Editing a minibinder against a core-binding domain protein

The target is a core-binding (CB) domain-containing protein from Actinomycetes.

Target sequence: MVGDEYYPDHLLPVIREQEVRYRRFAELREQVLLEYGYNTARAYWGDLEDVFRWAVERDKDVLALTEKDVKQYIALLRRRKYSHNTIRRHVTTLRKLYDELISRGHRNDNPAKRVIVTSVATKPNAV

Starting binder sequence: MEEIVKELDEVLKILYEENKDEMSKQDLYLFLAGVIRAYIRKVARTTKELSKLSEEELEEIIEDVKYEILKKLFQ

The predicted pose of the binder on its target:
């Protein structure tokens, strides 16, 4: 990164905040993915990119999401008509992301821990 | 608003060049989009003309600015 003298003073705080959000997310993403084989890591990488995009588009820090935020994101995935297994993979990936933050002492809760993904297609219906 | 877009365009060219070799194309796009969004929202809180916009109107402006600036950088 170039030094502060290249950026207007009124833009610099905004730039630095977005830089911090990205760099922390990117580092955490790499740590979460280190323990997987190539194909699994590619899928989880895509899941993490998607939630990062969702957060950016709402001016949110992806590392600071609440349980309500996670539920809103999962509701979006349901509206995109992703399969139960795909949505469950996204939730698993989110749990891993926030578990890594907890292990680093950066937060004390996992906002995806209690989020339940129910398969409507696989449940026995009393119809 | 034209002056804001012109300034962002110049600054984002610098950010693009400084980061293009250190970030994936997708990550760079999202980083730059985040800067645009956060700045326009900051300006909207403190600018008389922009502070009167509805959330829908503000979001349209943000998306138009993103399209205008980022399309040129990622061609």
């Amino acid at each position: 990164m170039v030094g502060d003298e290249y950026y207007p003073d009124h833009l610099l705080p905004v730039i630095r905040e977005q830089e911090v959000r990205y760099r922390r997310f990117a580092e955490l993403r790499e740590q979460v993915l280190l323990e997987y084989g190539y194909n699994t890591a590619r899928a989880y990488w895509g899941d993490l990119e998607d939630v990062f995009r969702w957060a950016v588009e709402r001016d949110k820090d992806v590392l600071a999401l609440t349980e309500k935020d996670v539920k809103q994101y999962i509701a979006l995935l349901r509206r995109r008509k992703y399969s139960h297994n795909t949505i469950r993979r996204h939730v698993t990936t989110l749990r891993k992301l926030y578990d890594e933050l907890i292990s680093r002492g950066h937060r004390n809760d996992n906002p995806a821990k209690r989020v339940i993904v129910t398969s409507v297609a696989t449940k026995p219906n009393a119809v | 608003m034209e002056e804001i877009v012109k300034e962002l365009d110049e600054v984002l060219k610098i950010l693009y060049e400084e980061n293009k070799d250190e970030m994936s194309k997708q990550d760079l796009y999202l980083f730059l989009a985040g800067v645009i969004r956060a700045y326009i929202r900051k300006v909207a809180r403190t600018t008389k003309e922009l502070s009167k916009l509805s959330e829908e109107e503000l979001e349209e402006i943000i998306e138009d600015v993103k399209y205008e600036i980022l399309k040129k950088l990622f061609q």

Every structure and outcome here is a computed prediction rather than a laboratory measurement.

The starting binder is our first reference. In its first helix, Glu7 hydrogen-bonds to target His10 and touches target Leu11, while Glu18 rests against target Val2. What do p.Glu7Arg and p.Glu18Leu together do to engagement? It is predicted to be much weaker. Arg7 touches only target Pro8, Leu18 has no steady partner, and binder Ile14 and Leu15 lose target Tyr7, although binder Lys42 reaches target His10. The first helix seems to loosen, but either edit could be responsible.

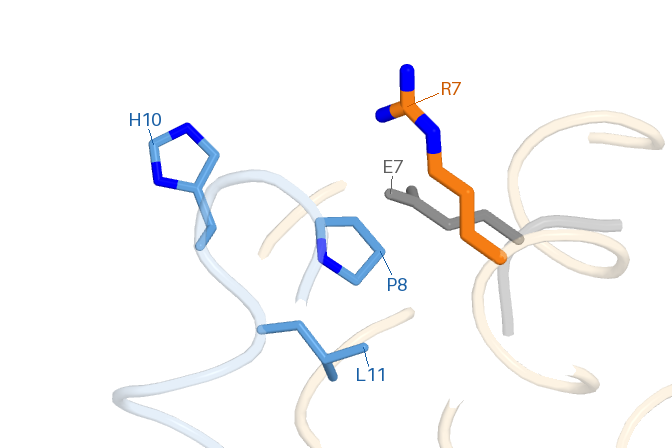
The p.Glu7Arg edit beside target Pro8, His10 and Leu11, with the old side chain gray, the new one orange and target residues blue. Throughout, dashed lines are the polar contacts of just the one model drawn; only those that persist from model to model count as bonds in the text.

Does p.Glu7Leu alone, replacing that same partner of target His10 and Leu11, disrupt association? Yes, severely, in the prediction. Leu7 lies against target Pro8 and Leu11, binder Leu8 gains target Leu11, and binder Val11 loses target Pro8. Nonpolar contact apparently cannot replace the hydrogen bond to the histidine.

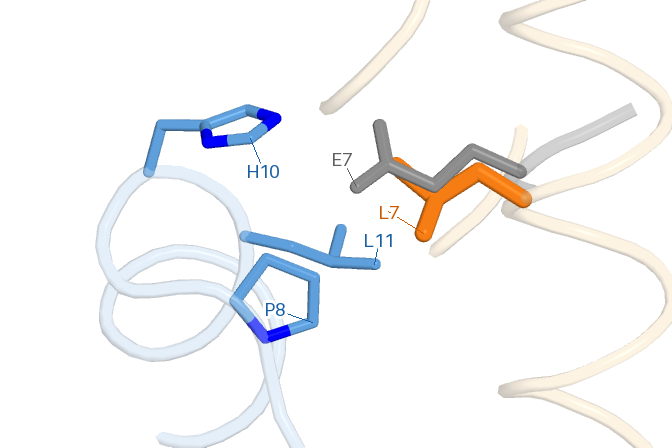
The p.Glu7Leu edit beside target Pro8, His10 and Leu11.

Binder Leu15, in the first helix, sits against target Tyr7 and Ile15, and binder Gly34, in the second, grazes target Gln18 and Val56. Should we prioritize p.Leu15Lys with p.Gly34Pro? No, predicted binding falls sharply. The binder cannot be placed with confidence. A charge in a nonpolar contact and a proline within a helix are both plausible causes.

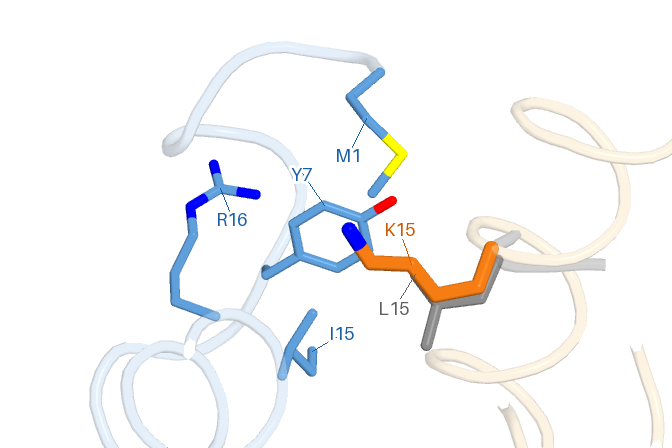
The p.Leu15Lys edit, overlaid on the reference pose, near target Met1, Tyr7, Ile15 and Arg16.

Should we avoid p.Glu7Trp, which puts a large ring where the binder's glutamate meets target His10 and Leu11? Yes, expected binding drops steeply. No reliable arrangement emerges, but the result fits the idea that this site prefers a hydrogen-bonding acid to bulk.

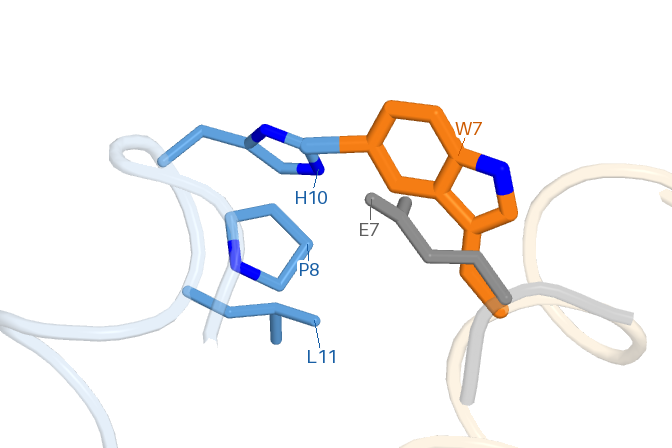
The p.Glu7Trp edit beside target Pro8, His10 and Leu11.

Binder Met23, in a loop, touches target Tyr22, and binder Leu30, in the second helix, lies on target Phe52 and Arg53. What follows for engagement from p.Met23Val with p.Leu30Tyr? It is predicted to weaken. Both new residues keep those partners, and Tyr30 adds a hydrogen bond to target Arg53, so the contacts do not explain the loss.

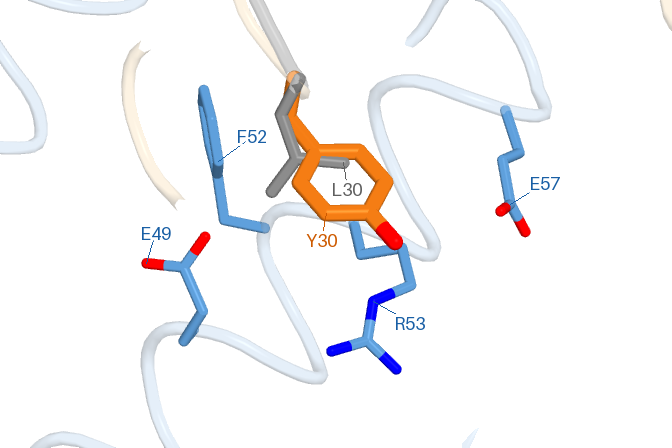
The p.Leu30Tyr edit among target Glu49, Phe52, Arg53 and Glu57.

Does p.Leu30Trp, at that same contact with target Phe52 and Arg53, disrupt association? No, modelled association improves, and this design becomes the reference. Trp30 keeps both partners and extends to target Val56 and Glu57. Its broad double ring probably covers more of this target helix than leucine can.

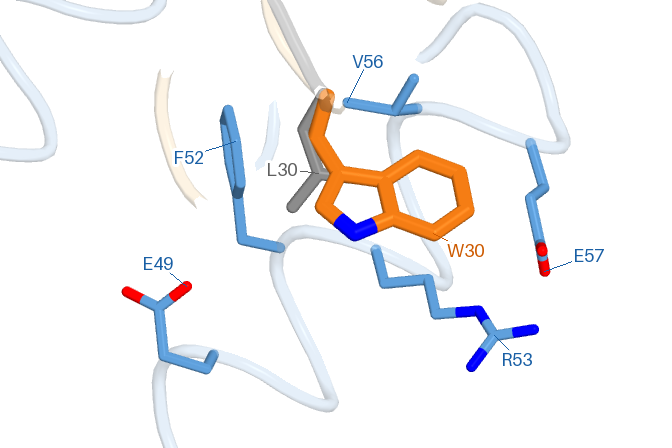
The p.Leu30Trp edit among target Phe52, Arg53, Val56 and Glu57.

Binder Leu15 spans target Tyr7 and Ile15, while binder Arg41, in the second helix, just brushes target Asp59. Is p.Leu15Val with p.Arg41Tyr worth prioritizing? No, computed binding falls far below the reference. Val15 retains only target Tyr7, and Tyr41 makes no lasting contact. Valine may be too short to span the patch, though this step cannot separate the edits.

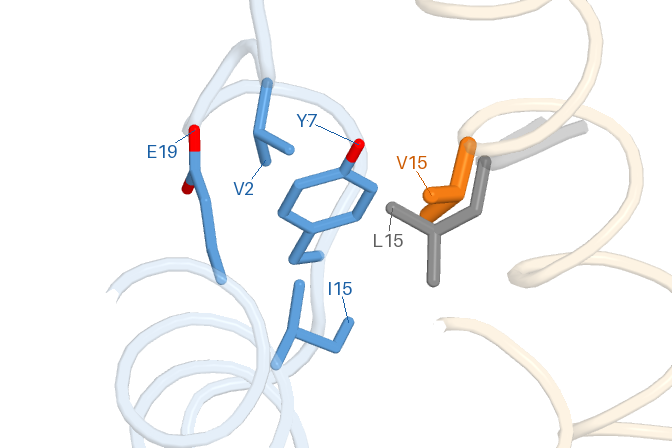
The p.Leu15Val edit near target Val2, Tyr7, Ile15 and Glu19.

Binder Trp30 covers target Phe52, Arg53, Val56 and Glu57, and Ala38, along the same binder helix, skims target Val14, Gln18 and Asp59. Should p.Trp30Asn with p.Ala38Arg be avoided? Yes, predicted binding drops. Asn30 gives up target Val56 and Glu57. Arg38 touches target Val14 and forms salt bridges with target Glu17 and Asp59, but sits near the like charge of target Arg21. The bridges seemingly cannot offset that repulsion and the lost ring.

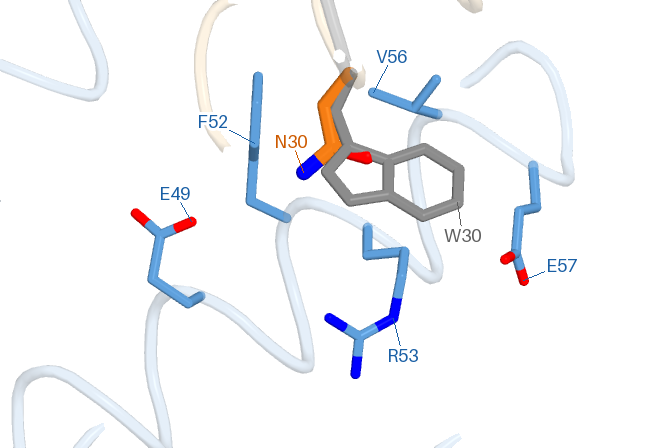
The p.Trp30Asn edit among target Phe52, Arg53, Val56 and Glu57.

Return to binder Leu15, against target Tyr7 and Ile15, and binder Gly34, lightly touching target Gln18 and Val56. How does engagement respond to p.Leu15His with p.Gly34Trp? It is expected to be much weaker, and the binder's placement becomes uncertain. Tryptophan may not fit where glycine does, or histidine may be too polar for leucine's job.

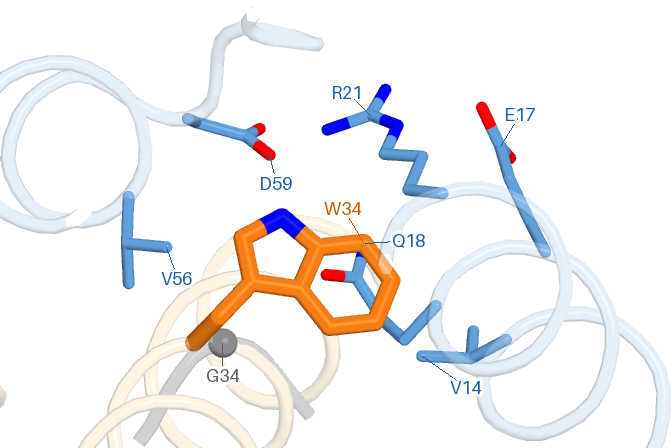
The p.Gly34Trp edit, overlaid on the reference pose, near target Val14, Gln18, Arg21 and Val56.

In the current reference, binder Glu18 hydrogen-bonds to target Tyr7. Does p.Glu18Ala disrupt association? No, predicted association is about the same, and the reference stands. Ala18 has no steady contact, which suggests the bond is worth little, perhaps because water can serve the tyrosine equally well.

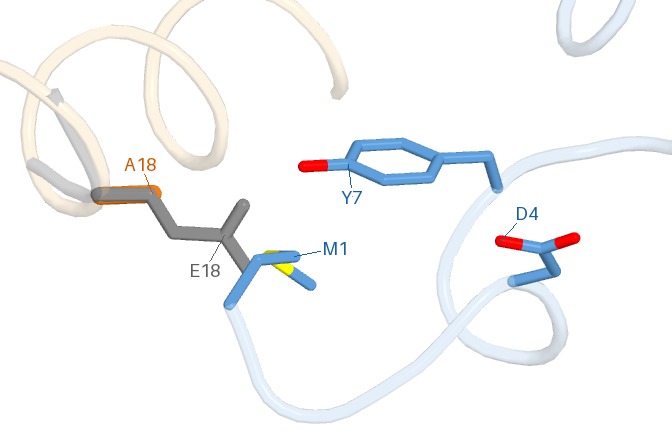
The p.Glu18Ala edit near target Met1, Asp4 and Tyr7.

Binder Phe31, in the second helix, lies across target Gln18 and Glu19, and binder Leu15 still meets target Tyr7 and Ile15. Should p.Leu15Arg with p.Phe31Leu be a priority? No, modelled binding falls. Arg15 hydrogen-bonds to target Tyr7 and forms a salt bridge with target Glu19, but loses target Ile15. Leu31 keeps the ring's partners, while target Leu11 trades binder Glu7 for binder Leu8. Reduced nonpolar packing at either edited site may outweigh the polar gains.

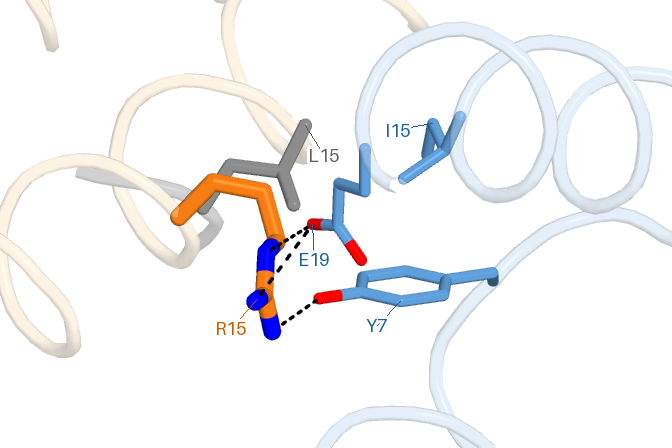
The p.Leu15Arg edit beside target Tyr7, Ile15 and Glu19.

In the binder's second helix, Tyr39 rests on target His10, Leu11 and Val14, and Ala38 grazes target Val14, Gln18 and Asp59. Should we avoid p.Ala38Asn with p.Tyr39Leu? Yes, computed binding drops greatly. Asn38 touches target Gln18 and hydrogen-bonds to target Asp59, while Leu39 exchanges target His10 for target Ile15. Among other shifts, binder Glu7, Val11 and Trp30 lose packing against target His10, Leu11 and Val56, respectively. The pair appears to reseat the binder less favorably.

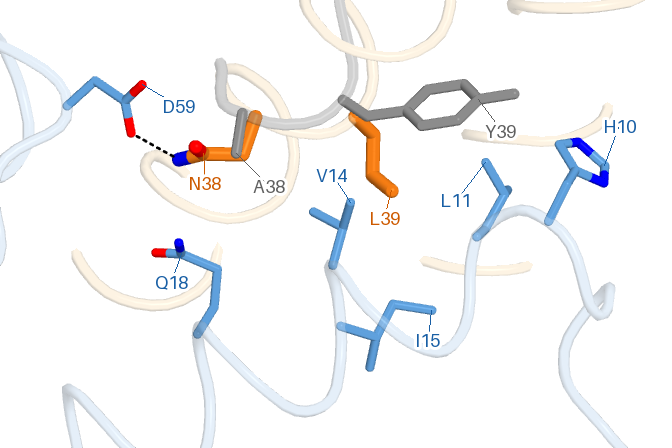
The p.Tyr39Leu and p.Ala38Asn edits among target His10, Leu11, Val14, Ile15, Gln18 and Asp59.

Binder Leu8, in the first helix, only brushes target Leu11, and binder Phe31 covers target Gln18 and Glu19. What do p.Leu8Met and p.Phe31Trp mean for engagement? The prediction is a large loss. Met8 has no steady partner, while Trp31 keeps the old contacts, reaches target Tyr22 and hydrogen-bonds to the backbone of target Gln18. These contacts offer no clear explanation.

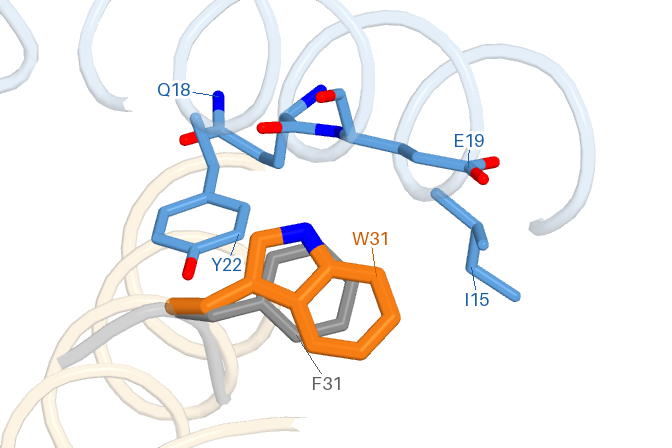
The p.Phe31Trp edit among target Ile15, Gln18, Glu19 and Tyr22.

Now pair p.Phe31Trp, at target Gln18 and Glu19, with p.Glu18Gln, at the binder's hydrogen bond to target Tyr7. Is association disrupted? Yes, predicted association is far weaker. Binder Gln18 keeps that bond, Trp31 again bonds to the backbone of target Gln18, and binder Tyr39 gains a bond to target His10. Tryptophan is common to both steps and may be too bulky here, though neither tests it alone.

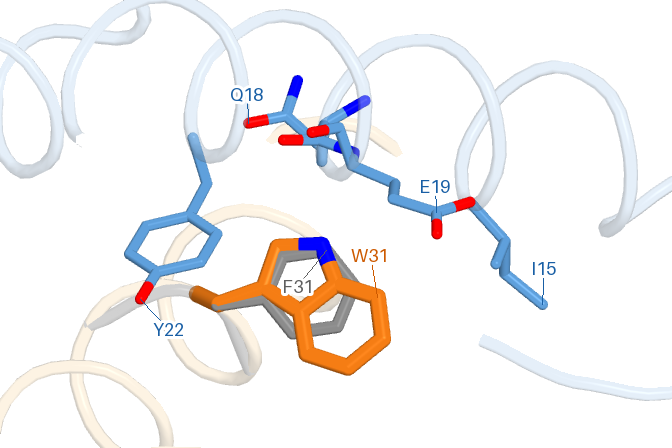
The p.Phe31Trp edit beside target Ile15, Gln18, Glu19 and Tyr22.

Binder Arg37, in the second helix, touches target Glu57 and Asp59 and hydrogen-bonds to the former's backbone. Should we prioritize p.Arg37Glu? There is no particular reason to, since expected binding hardly changes, and the reference stays. Glu37 loses the bond but touches both acids, so charge seems to matter little here.

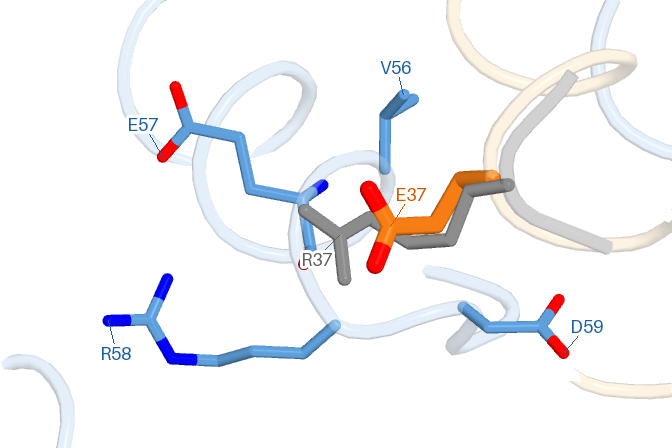
The p.Arg37Glu edit near target Val56, Glu57, Arg58 and Asp59.

Binder Phe31 meets target Gln18 and Glu19, and binder Val35, one turn along, meets target Ile15 and Gln18. Should p.Phe31Leu with p.Val35Ile be avoided? Yes, predicted binding drops. The partners are unchanged, so the cause may lie in finer details of shape at either position.

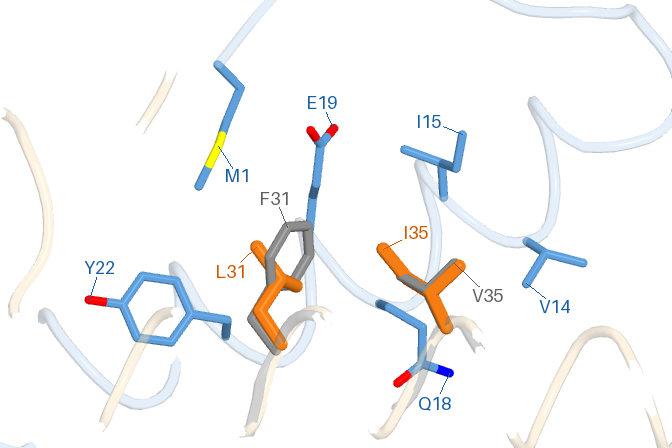
The p.Phe31Leu and p.Val35Ile edits among target Val14, Ile15, Gln18, Glu19 and Tyr22.

Binder Arg37 lies against target Glu57 and Asp59, and binder Tyr39 against target His10, Leu11 and Val14. What happens to engagement with p.Arg37His and p.Tyr39Lys? It is predicted to weaken greatly, leaving no trustworthy pose to inspect. Since position 37 tolerates a charge reversal, the likelier cause is lysine facing the tyrosine's largely nonpolar patch, though that edit is not isolated.

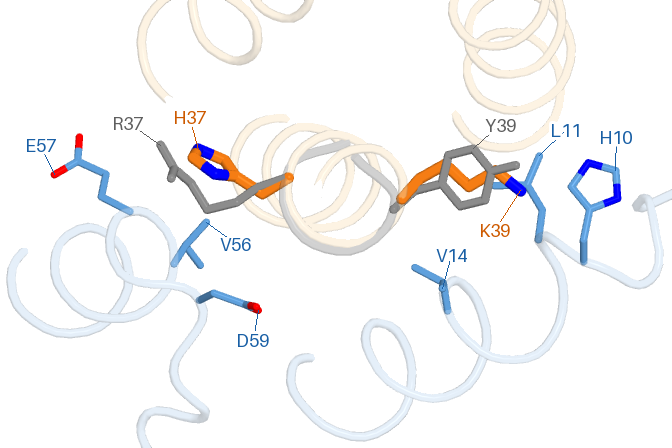
The p.Arg37His and p.Tyr39Lys edits, overlaid on the reference pose, near target His10, Leu11, Val14, Glu57 and Asp59.

Does p.Met23Tyr, where the binder's loop touches target Tyr22, disrupt association? Yes, modelled association is much weaker. Tyr23 keeps that contact and hydrogen-bonds to target Arg23, which also forms a salt bridge with binder Glu22, while binder Glu18 reaches target Met1. These gains leave the loss unexplained, though the loop may need methionine's flexibility.

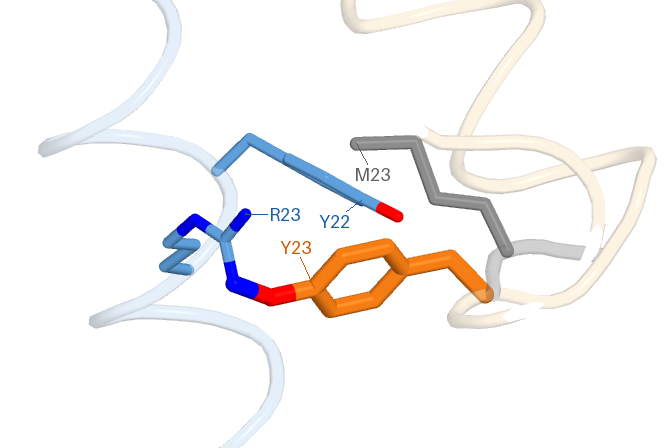
The p.Met23Tyr edit beside target Tyr22 and Arg23.

Binder Ile14, in the first helix, touches target Tyr7, while binder Arg37 bonds to the backbone of target Glu57 and touches target Asp59. Should we prioritize p.Ile14His with p.Arg37Ile? Yes, predicted binding rises, and this design becomes the reference. His14 lies against target Tyr6 and Tyr7, Ile37 against target Val56 and Glu57, and binder Leu8 settles onto target Leu11. A ring beside the tyrosines and a nonpolar side chain beside the valine could each help, so the credit belongs to the pair.

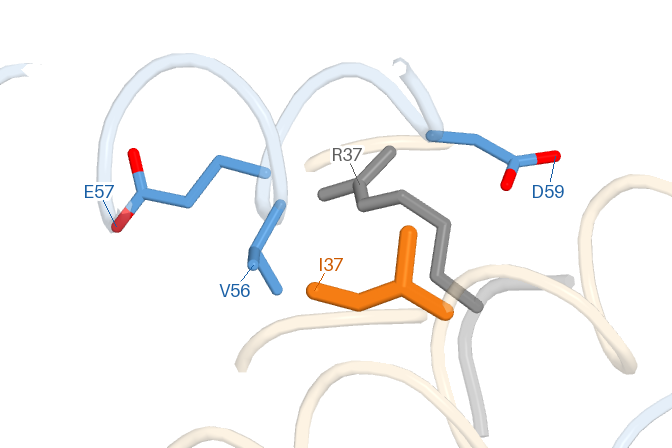
The p.Arg37Ile edit beside target Val56, Glu57 and Asp59.

The best design overall carries p.Ile14His, p.Leu30Trp and p.Arg37Ile. It is predicted to bind far better than the start, with a confidently modelled interface.

Final binder sequence: MEEIVKELDEVLKHLYEENKDEMSKQDLYWFLAGVIIAYIRKVARTTKELSKLSEEELEEIIEDVKYEILKKLFQ

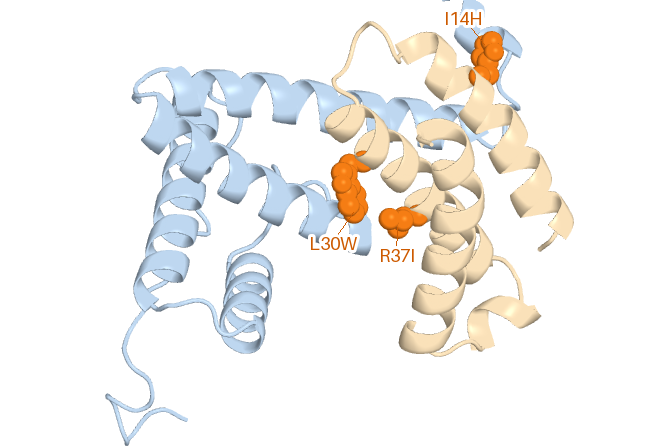
The whole final complex, with the target pale blue, the binder pale orange and side chains that differ from the start as orange spheres.

What, then, does this target want? On the binder's first helix, the predictions favor glutamate at position 7 to hydrogen-bond with target His10, and leucine at 15 to span target Tyr7 and Ile15. On the second helix, the clearest gain is tryptophan at 30, covering target Phe52, Arg53, Val56 and Glu57. Histidine at binder position 14 and isoleucine at 37 are favored together. The predictions also support keeping binder Met23 against target Tyr22, and binder Phe31, Val35 and Tyr39 along the target stretch from His10 to Glu19, although the evidence for positions 15, 31, 35 and 39 comes only from paired edits. Binder Val11, Gln26 and Asp27 also contact the target but remain untested.

The predictions disfavor replacing binder Glu7 or putting tyrosine at 23. Within pairs, they also disfavor tryptophan or leucine at 31, proline or tryptophan at 34, and leucine or lysine at 39. The hydrogen bonds from binder positions 18 and 37 appear dispensable, and added hydrogen bonds or salt bridges often accompany weaker predicted binding. What the predictions reward is well-fitted packing that extends the interface while leaving its main contacts in place.